Researcher: This site on the DUF6979 family protein from Aeromonas mixes exposed hydrophobic side chains with acids and bases, so a helical minibinder has to cover the former while pairing with the latter.

The target sequence is MNKTVYGLAAVEAAGLVSFGTKPREAWDMAVKDLSASARAKGCPRSAFIGLCDMGYVRKSKPIVFDVDELGKNARYAIEAVRILKNSSFNYKADKLWHTVIQESDNPEKQHNGQMHVVMALMDARLIDFSRV

The starting binder is SLALDREILFIIAKRVQELREKVPSSEETREARRKLILVLVKILDKVDRGEELDDEDFDAIMDIEEFREAAKRYPEFRKLRDEIEELRRKSQQ

Co-folded model of the target and the binder:
Amino acid sequence: MNKTVYGLAAVEAAGLVSFGTKPREAWDMAVKDLSASARAKGCPRSAFIGLCDMGYVRKSKPIVFDVDELGKNARYAIEAVRILKNSSFNYKADKLWHTVIQESDNPEKQHNGQMHVVMALMDARLIDFSRV
Amino acid sequence: SLALDREILFIIAKRVQELREKVPSSEETREARRKLILVLVKILDKVDRGEELDDEDFDAIMDIEEFREAAKRYPEFRKLRDEIEELRRKSQQ
Repeated sequence: MNKTVYGLAAVEAAGLVSFGTKPREAWDMAVKDLSASARAKGCPRSAFIGLCDMGYVRKSKPIVFDVDELGKNARYAIEAVRILKNSSFNYKADKLWHTVIQESDNPEKQHNGQMHVVMALMDARLIDFSRV
Repeated sequence: SLALDREILFIIAKRVQELREKVPSSEETREARRKLILVLVKILDKVDRGEELDDEDFDAIMDIEEFREAAKRYPEFRKLRDEIEELRRKSQQ
């Protein structure tokens, strides 16, 4: 289930970041040969960039140090990674999302690819949990 | 040397990225690129810890099934395979 278009893009983008490509450019390169709708989807893009900007993605350079400086979709991804760090439970994207959103102002909200990004990076061991 | 080994990995990673523009986009070619990048990231961690490249590292790249299958079908993947073997020799002097 972590083989969604957005999860696969995140893995490739994280690899590019590991070799020095900036997070925004890396995401745009990773989605370049996908459909126009996939290239335009902001939720998974913001999630990936926010994880990189916090330094949670392997080899990424932290430039944000307070999660409250990030946009909403990035904050969801950050919270998701923090849940993964602190749990031995084996999450899937939908359950992870439910855990992220259940205490929020809008617990009925659906995720739009950002949990697929988180889960794909986790499964590929591209999250640097020493920084989480 | 560690500096040469690191440079070799960055050259390979750049060549893998360049395949995006030279080979038709498909599930097969995307998966081959993704698997290559993942293995290269693991090897980069080794080199960043101060370990030199060895035959096992190059074998890990060459043993990627999706890369081998792509090299059978696409000349640019074959060219990358051949270039990696040349870089292996440079690494070993």

Modeller: All structures and binding effects here are computational predictions, with no experimental measurements behind them. Mutations are in the binder, and each variant is compared with the best design so far, the reference.

Researcher: A13 in helix 1 packs on target F19, while K72 in helix 4 has no steady contact. Is A13L with K72E a gain-of-affinity change?

Modeller: No, predicted affinity falls. Leucine reaches target L16 as well as F19, and E72 stays off the interface. The added contact doesn't explain the loss.

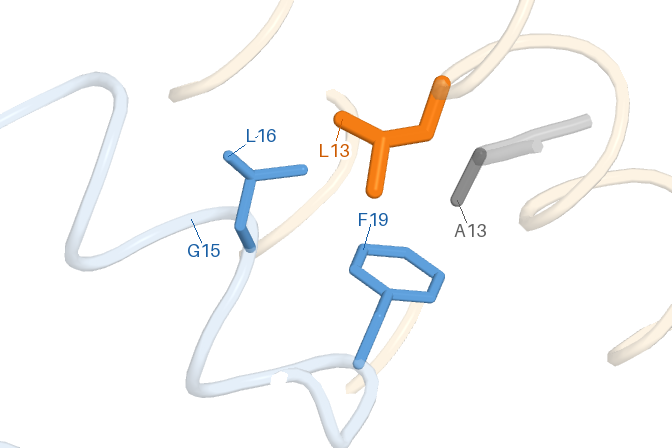
A13L near target G15, L16 and F19, with the old side chain gray, the new one orange and target residues blue. These views use one predicted model apiece and draw its polar contacts as dashes; the text follows the consensus of the predictions, so the two can differ.

Researcher: Loop residue S25 hydrogen-bonds to target D33, and L38 in helix 2 rests on target V11 and L126. Is S25N with L38F enhancing, neutral or detrimental?

Modeller: Detrimental, in the prediction. N25 bonds to the backbone of target D33, F38 trades L126 for A124, and binder R33 loses its salt bridge to target E12. The ring may fit less well than leucine.

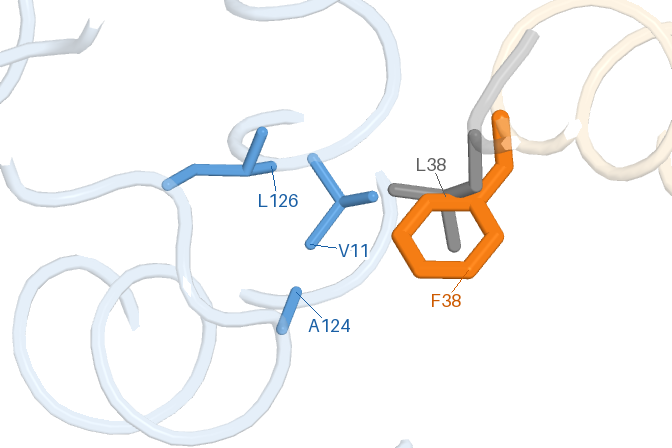
L38F beside target V11, A124 and L126.

Researcher: Q17 in helix 1 touches target L16 and M29; A70 in helix 4 has no steady contact. How would you describe the impact of Q17N with A70V?

Modeller: Positive, by prediction, so this becomes the reference. N17 keeps only L16, V70 stays away, and binder V41 gains target F19. A shorter side chain might let the helices settle, but neither mutation is isolated.

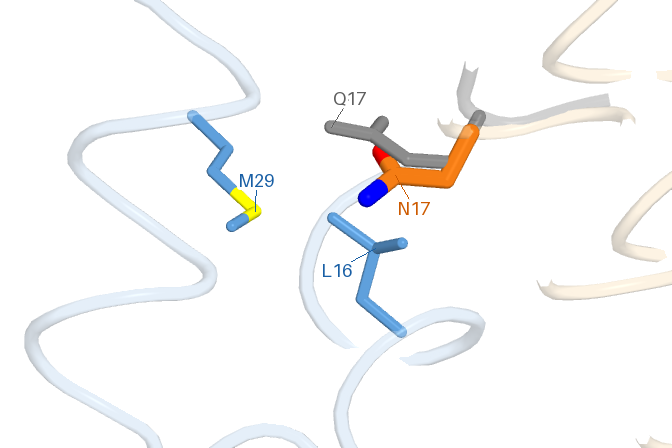
Q17N with target L16 and M29.

Researcher: R33 in helix 2 forms salt bridges with target E12 and D33. If I introduce R33Q and again replace L38, on V11 and L126, with L38F, what happens?

Modeller: Predicted binding drops sharply. Q33 holds no steady contact, and F38 touches only target A124. Removing a positive charge between two acids plausibly compounds a poorly seated ring.

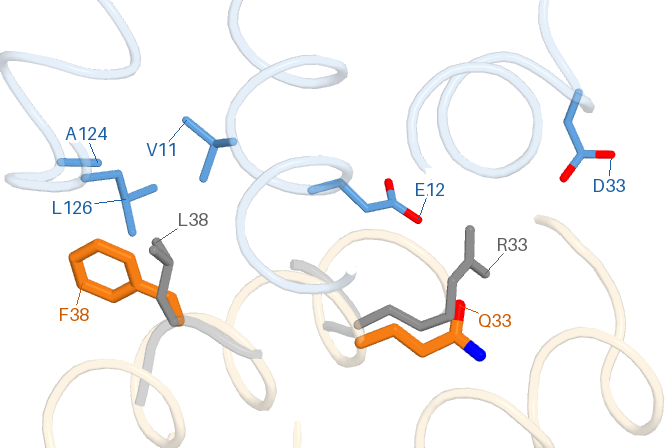
L38F and R33Q with target V11, E12, D33, A124 and L126.

Researcher: Neither L4 in helix 1 nor K42 in helix 2 steadily touches the target. Which binds more tightly, the L4K, K42Y variant or the reference?

Modeller: The variant is predicted to, and both mutations carry forward. Y42 hydrogen-bonds to the backbone of target A124 and packs on R125, although binder R33 loses its bridge to target D33. Tyrosine offers both a ring and a hydroxyl, making it a likelier contributor than K4, which makes no contact.

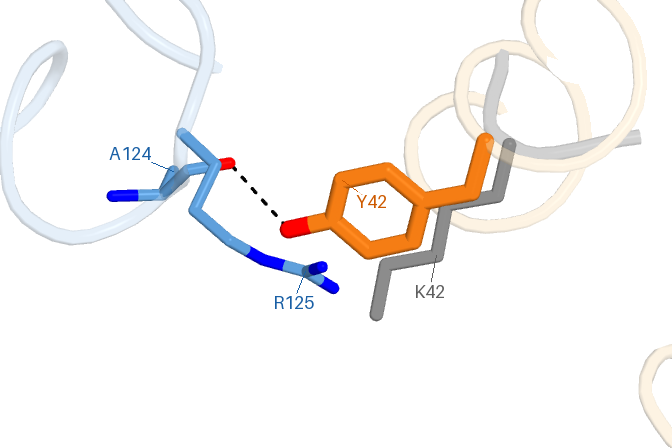
K42Y beside target A124 and R125.

Researcher: A13 sits on target F19, and I43 in helix 2 lacks a steady contact. Does A13V with I43L gain affinity?

Modeller: No, computed affinity is about unchanged, so the reference stays. V13 still meets F19 and L43 remains off the interface; both swaps seem tolerated.

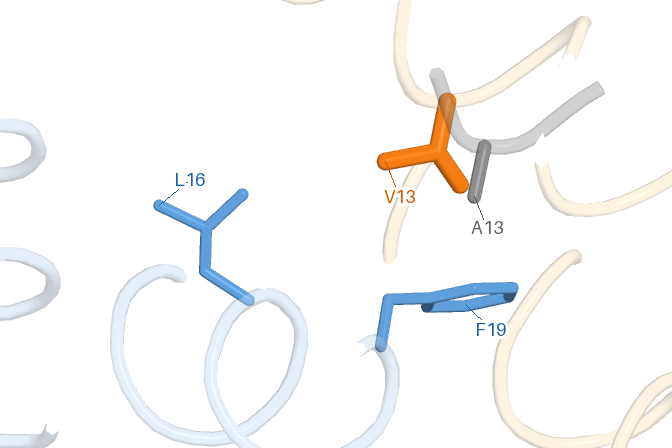
A13V near target L16 and F19.

Researcher: In helix 1, F10 packs on target F19 and E21 pairs with target K32. How would you classify F10Y with E21D?

Modeller: Neutral, as modelled, and neither is kept. Both contacts survive, probably because the ring and the negative charge are preserved.

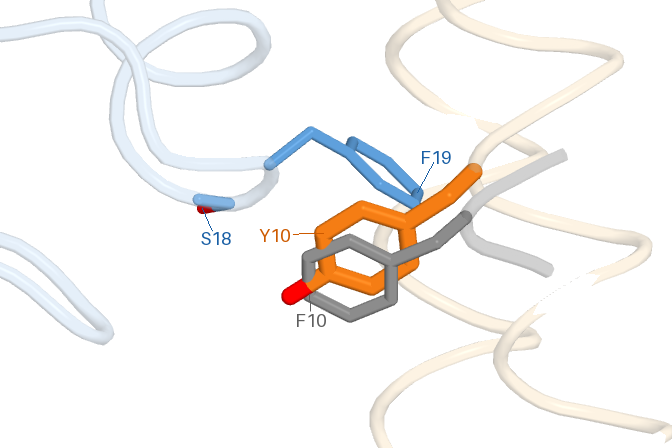
F10Y beside target S18 and F19.

Researcher: In helix 2, V41 now lies against target G15, S18 and F19, and L44 against F19 and K59. What is the impact of V41I with L44R?

Modeller: Strongly negative, in the prediction. I41 exchanges G15 and F19 for L126. R44 bonds to the backbone of target S18 but brings positive charge close to K59. Crowding and repulsion could both contribute.

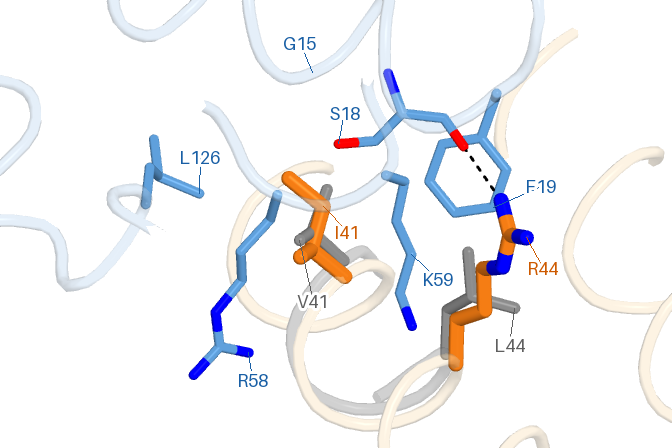
V41I and L44R among target G15, S18, F19, R58, K59 and L126.

Researcher: R34 in helix 2 packs on target L8 and E12, and V41 on G15, S18 and F19. What happens with R34N and V41Y?

Modeller: Modelled binding decreases greatly. N34 retains only E12. Y41 leaves valine's partners for target R58, K59 and L126, hydrogen-bonding to R58. The ring may be too large to lie where valine does.

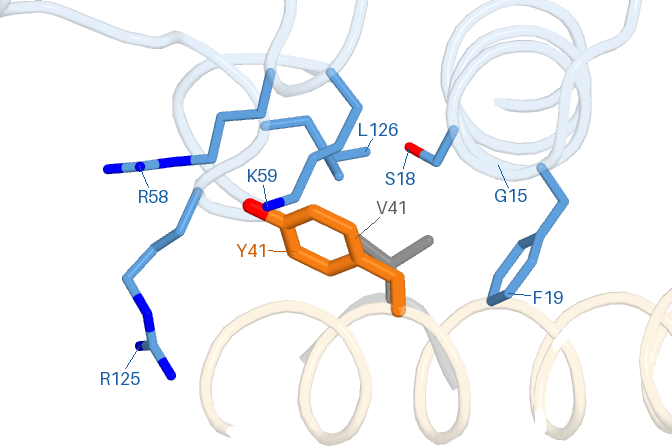
V41Y with target G15, S18, F19, R58, K59, R125 and L126.

Researcher: L38 covers target V11 and L126, and V41 has the same three partners. Which binds more tightly, L38M with V41M or the reference?

Modeller: The reference, by a wide predicted margin. M38 only grazes V11, M41 meets S18 and L126, and binder Y42 loses its packing on target R125. Long, flexible methionines apparently cannot reproduce the compact, branched fit.

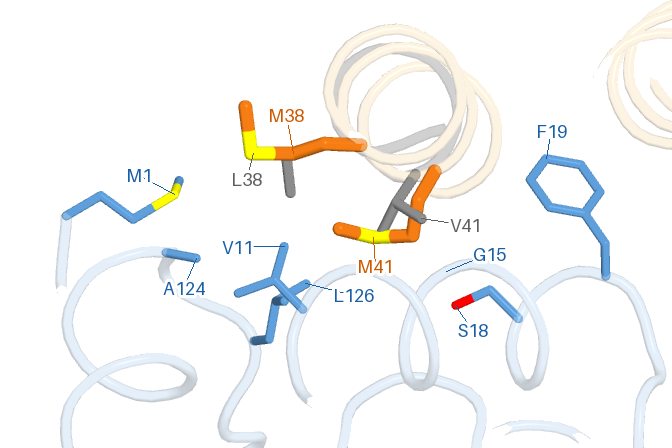
V41M and L38M near target M1, V11, G15, S18, F19, A124 and L126.

Researcher: R34 touches target L8 and E12, and L40 in helix 2 touches F19. Is R34K with L40F a gain?

Modeller: No, predicted affinity is much lower. K34 swaps E12 for V11; F40 keeps target F19, but binder V41 loses it. Lysine may be a poor substitute for arginine's broad head, or the ring may crowd its neighbours.

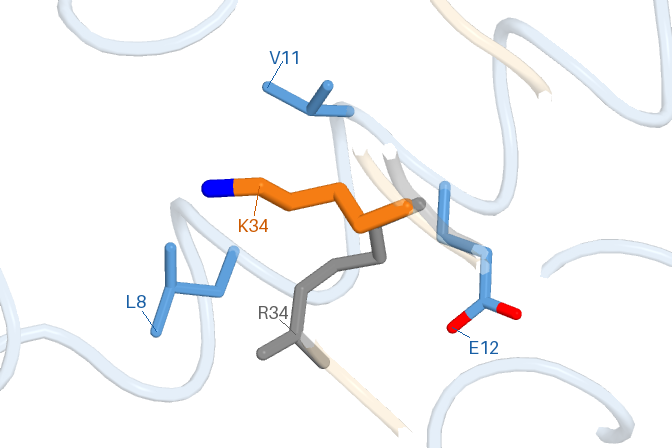
R34K with target L8, V11 and E12.

Researcher: L40 packs on target F19, and D48 in helix 2 pairs with target K59. Is L40D with D48E enhancing, neutral or detrimental?

Modeller: Severely detrimental, by prediction. No reliable bound arrangement emerges, so contacts can't be read. Burying an acid against an aromatic ring is the likelier culprit, since D48E preserves charge.

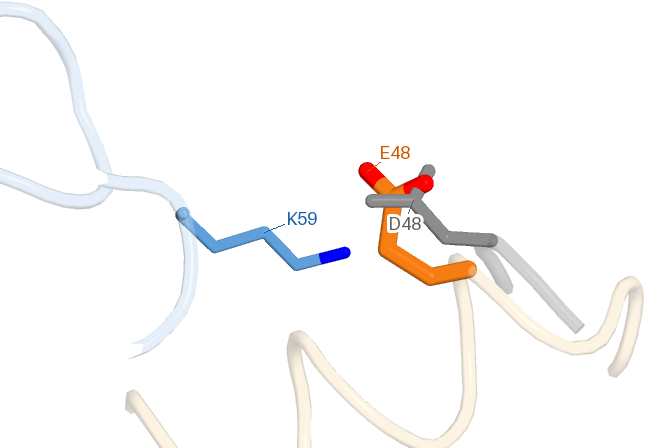
D48E and target K59.

Researcher: A13 touches target F19, while V41 touches G15, S18 and F19. How does A13V with V41A affect binding?

Modeller: Positively, in the model, giving a new reference. V13 keeps F19 and A41 only brushes valine's partners, while binder R30 gains target D33 and L34, and binder R33 regains its bridge to D33. A13V was neutral alongside I43L, which hints at alanine letting helix 2 sit closer, though the mutations could act together.

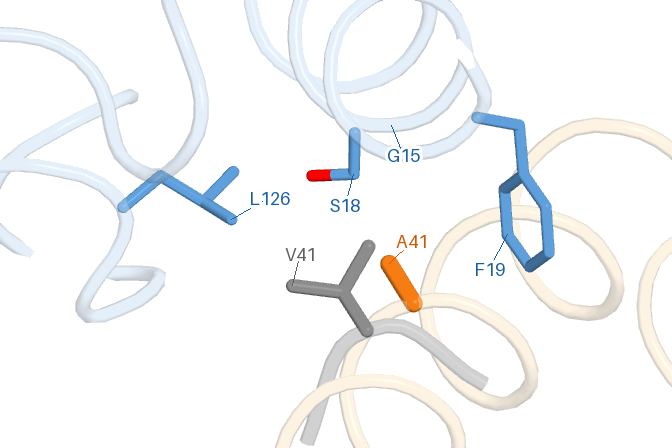
V41A with target G15, S18, F19 and L126.

Researcher: L9 in helix 1 rests on target F19, and L38 on V11 and L126. What happens if I introduce L9Y and L38Q?

Modeller: Expected binding falls steeply, and the complex can't be placed with confidence. Both mutations bring polar groups to hydrophobic contacts, which probably makes burial costly.

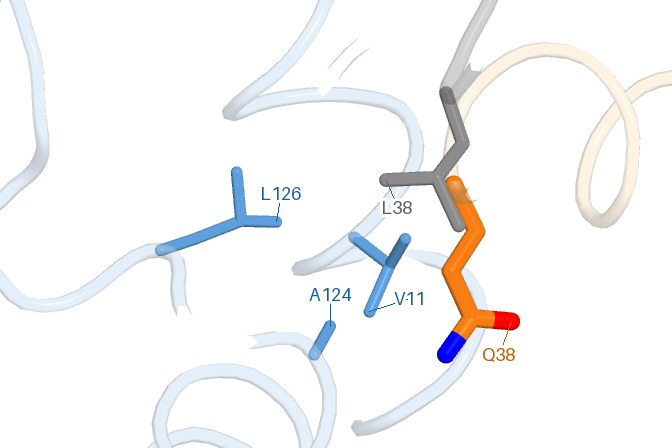
L38Q with target V11, A124 and L126.

Researcher: E21 pairs with target K32, and E31 in helix 2 just skims target L8. Which binds more tightly, E21K with E31K or the reference?

Modeller: Neither; the predictions look equivalent, so the reference stands. Neither lysine holds a contact, while binder R34 gains a hydrogen bond to the backbone of target A30. The K32 bridge seems dispensable, perhaps because water competes for it.

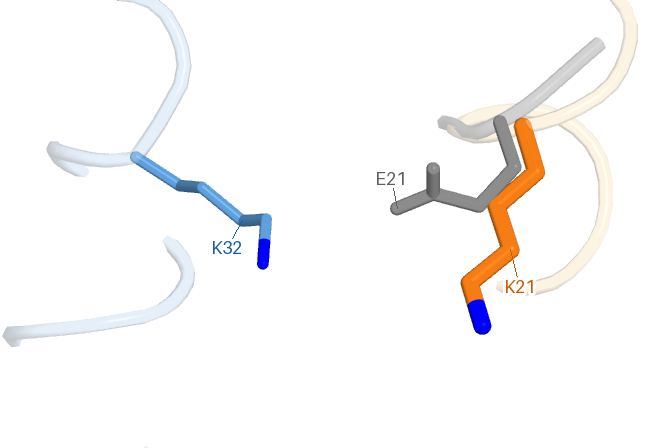
E21K and target K32.

Researcher: L9 and L40 both pack on target F19. Does L9A with L40R improve affinity?

Modeller: No, predicted affinity drops heavily, with no dependable binding geometry. Shortening one leucine and charging the other probably dismantles the hydrophobic enclosure around F19.

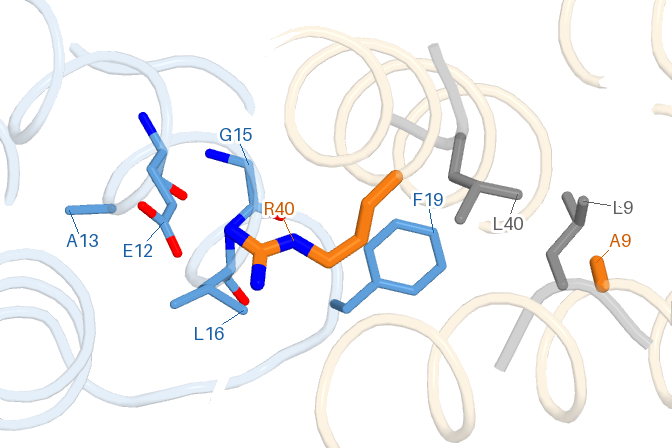
L40R and L9A, with the variant laid onto the earlier design's pose, near target E12, A13, G15, L16 and F19.

Researcher: E21 bridges to target K32, and A41 lightly touches G15, S18 and F19. How would you classify E21D with A41I?

Modeller: Strongly detrimental, as computed. D21 touches K32 without a salt bridge, and I41 packs on G15 and L126. Binder R30 loses target D33 and L34, and binder R34 its packing on E12. Since E21D was tolerated earlier, I suspect isoleucine props the helix away.

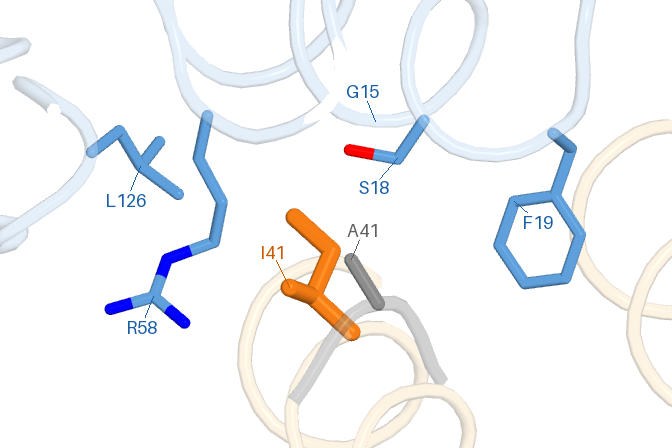
A41I among target G15, S18, F19, R58 and L126.

Researcher: F10 packs on target F19; R34 packs on target L8 and E12 and forms a salt bridge with the latter. What is the impact of F10R with R34W?

Modeller: Very negative, according to the prediction. R10 still touches F19, and W34 reaches target M1, L8 and V11 but loses E12. The extra packing probably cannot repay a lost charge pair and a lost aromatic partner for F19.

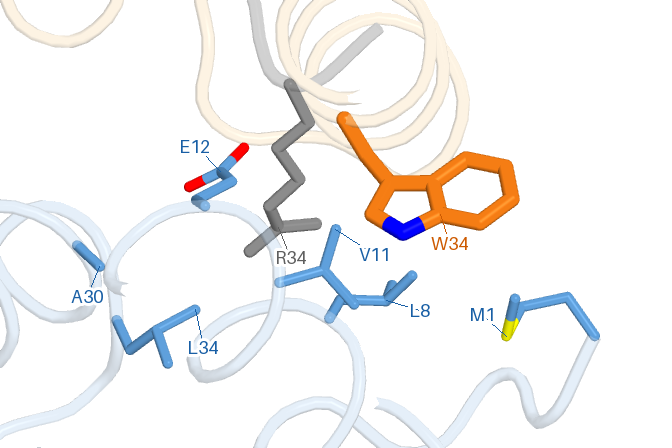
R34W with target M1, L8, V11, E12, A30 and L34.

Researcher: Which design is best overall?

Modeller: The one carrying L4K, A13V, Q17N, V41A, K42Y and A70V. It is predicted to bind far better than the start, with a confidently modelled interface.

Its sequence is SLAKDREILFIIVKRVNELREKVPSSEETREARRKLILVLAYILDKVDRGEELDDEDFDAIMDIEEFREVAKRYPEFRKLRDEIEELRRKSQQ

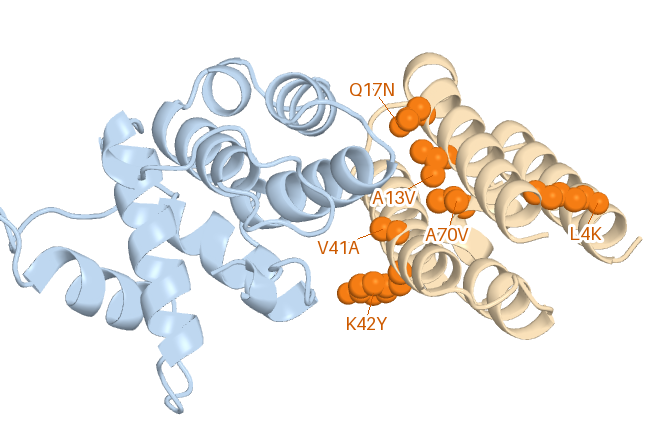
The final complex, with the target pale blue, the binder pale orange and side chains that differ from the start as orange spheres.

Researcher: What does this target want from a binder?

Modeller: The predictions favor hydrophobic cover for target F19, supplied by binder L9, F10, V13, L40 and L44. Along helix 2, they favor leucine at 38 against target V11 and L126, alanine at 41 facing G15 and S18, and tyrosine at 42 reaching A124 and R125.

Around that core, the favored design sets binder R20, R33 and R34 against target E12, binder S25, R30 and R33 against target D33, and binder D45 and D48 against target K59. Position 21 looks permissive.

Because the mutations come in pairs, individual assignments remain inferences. Still, the predictions argue against new charges around target F19, anything larger than valine at binder position 41, and replacing binder L38, R33 or R34.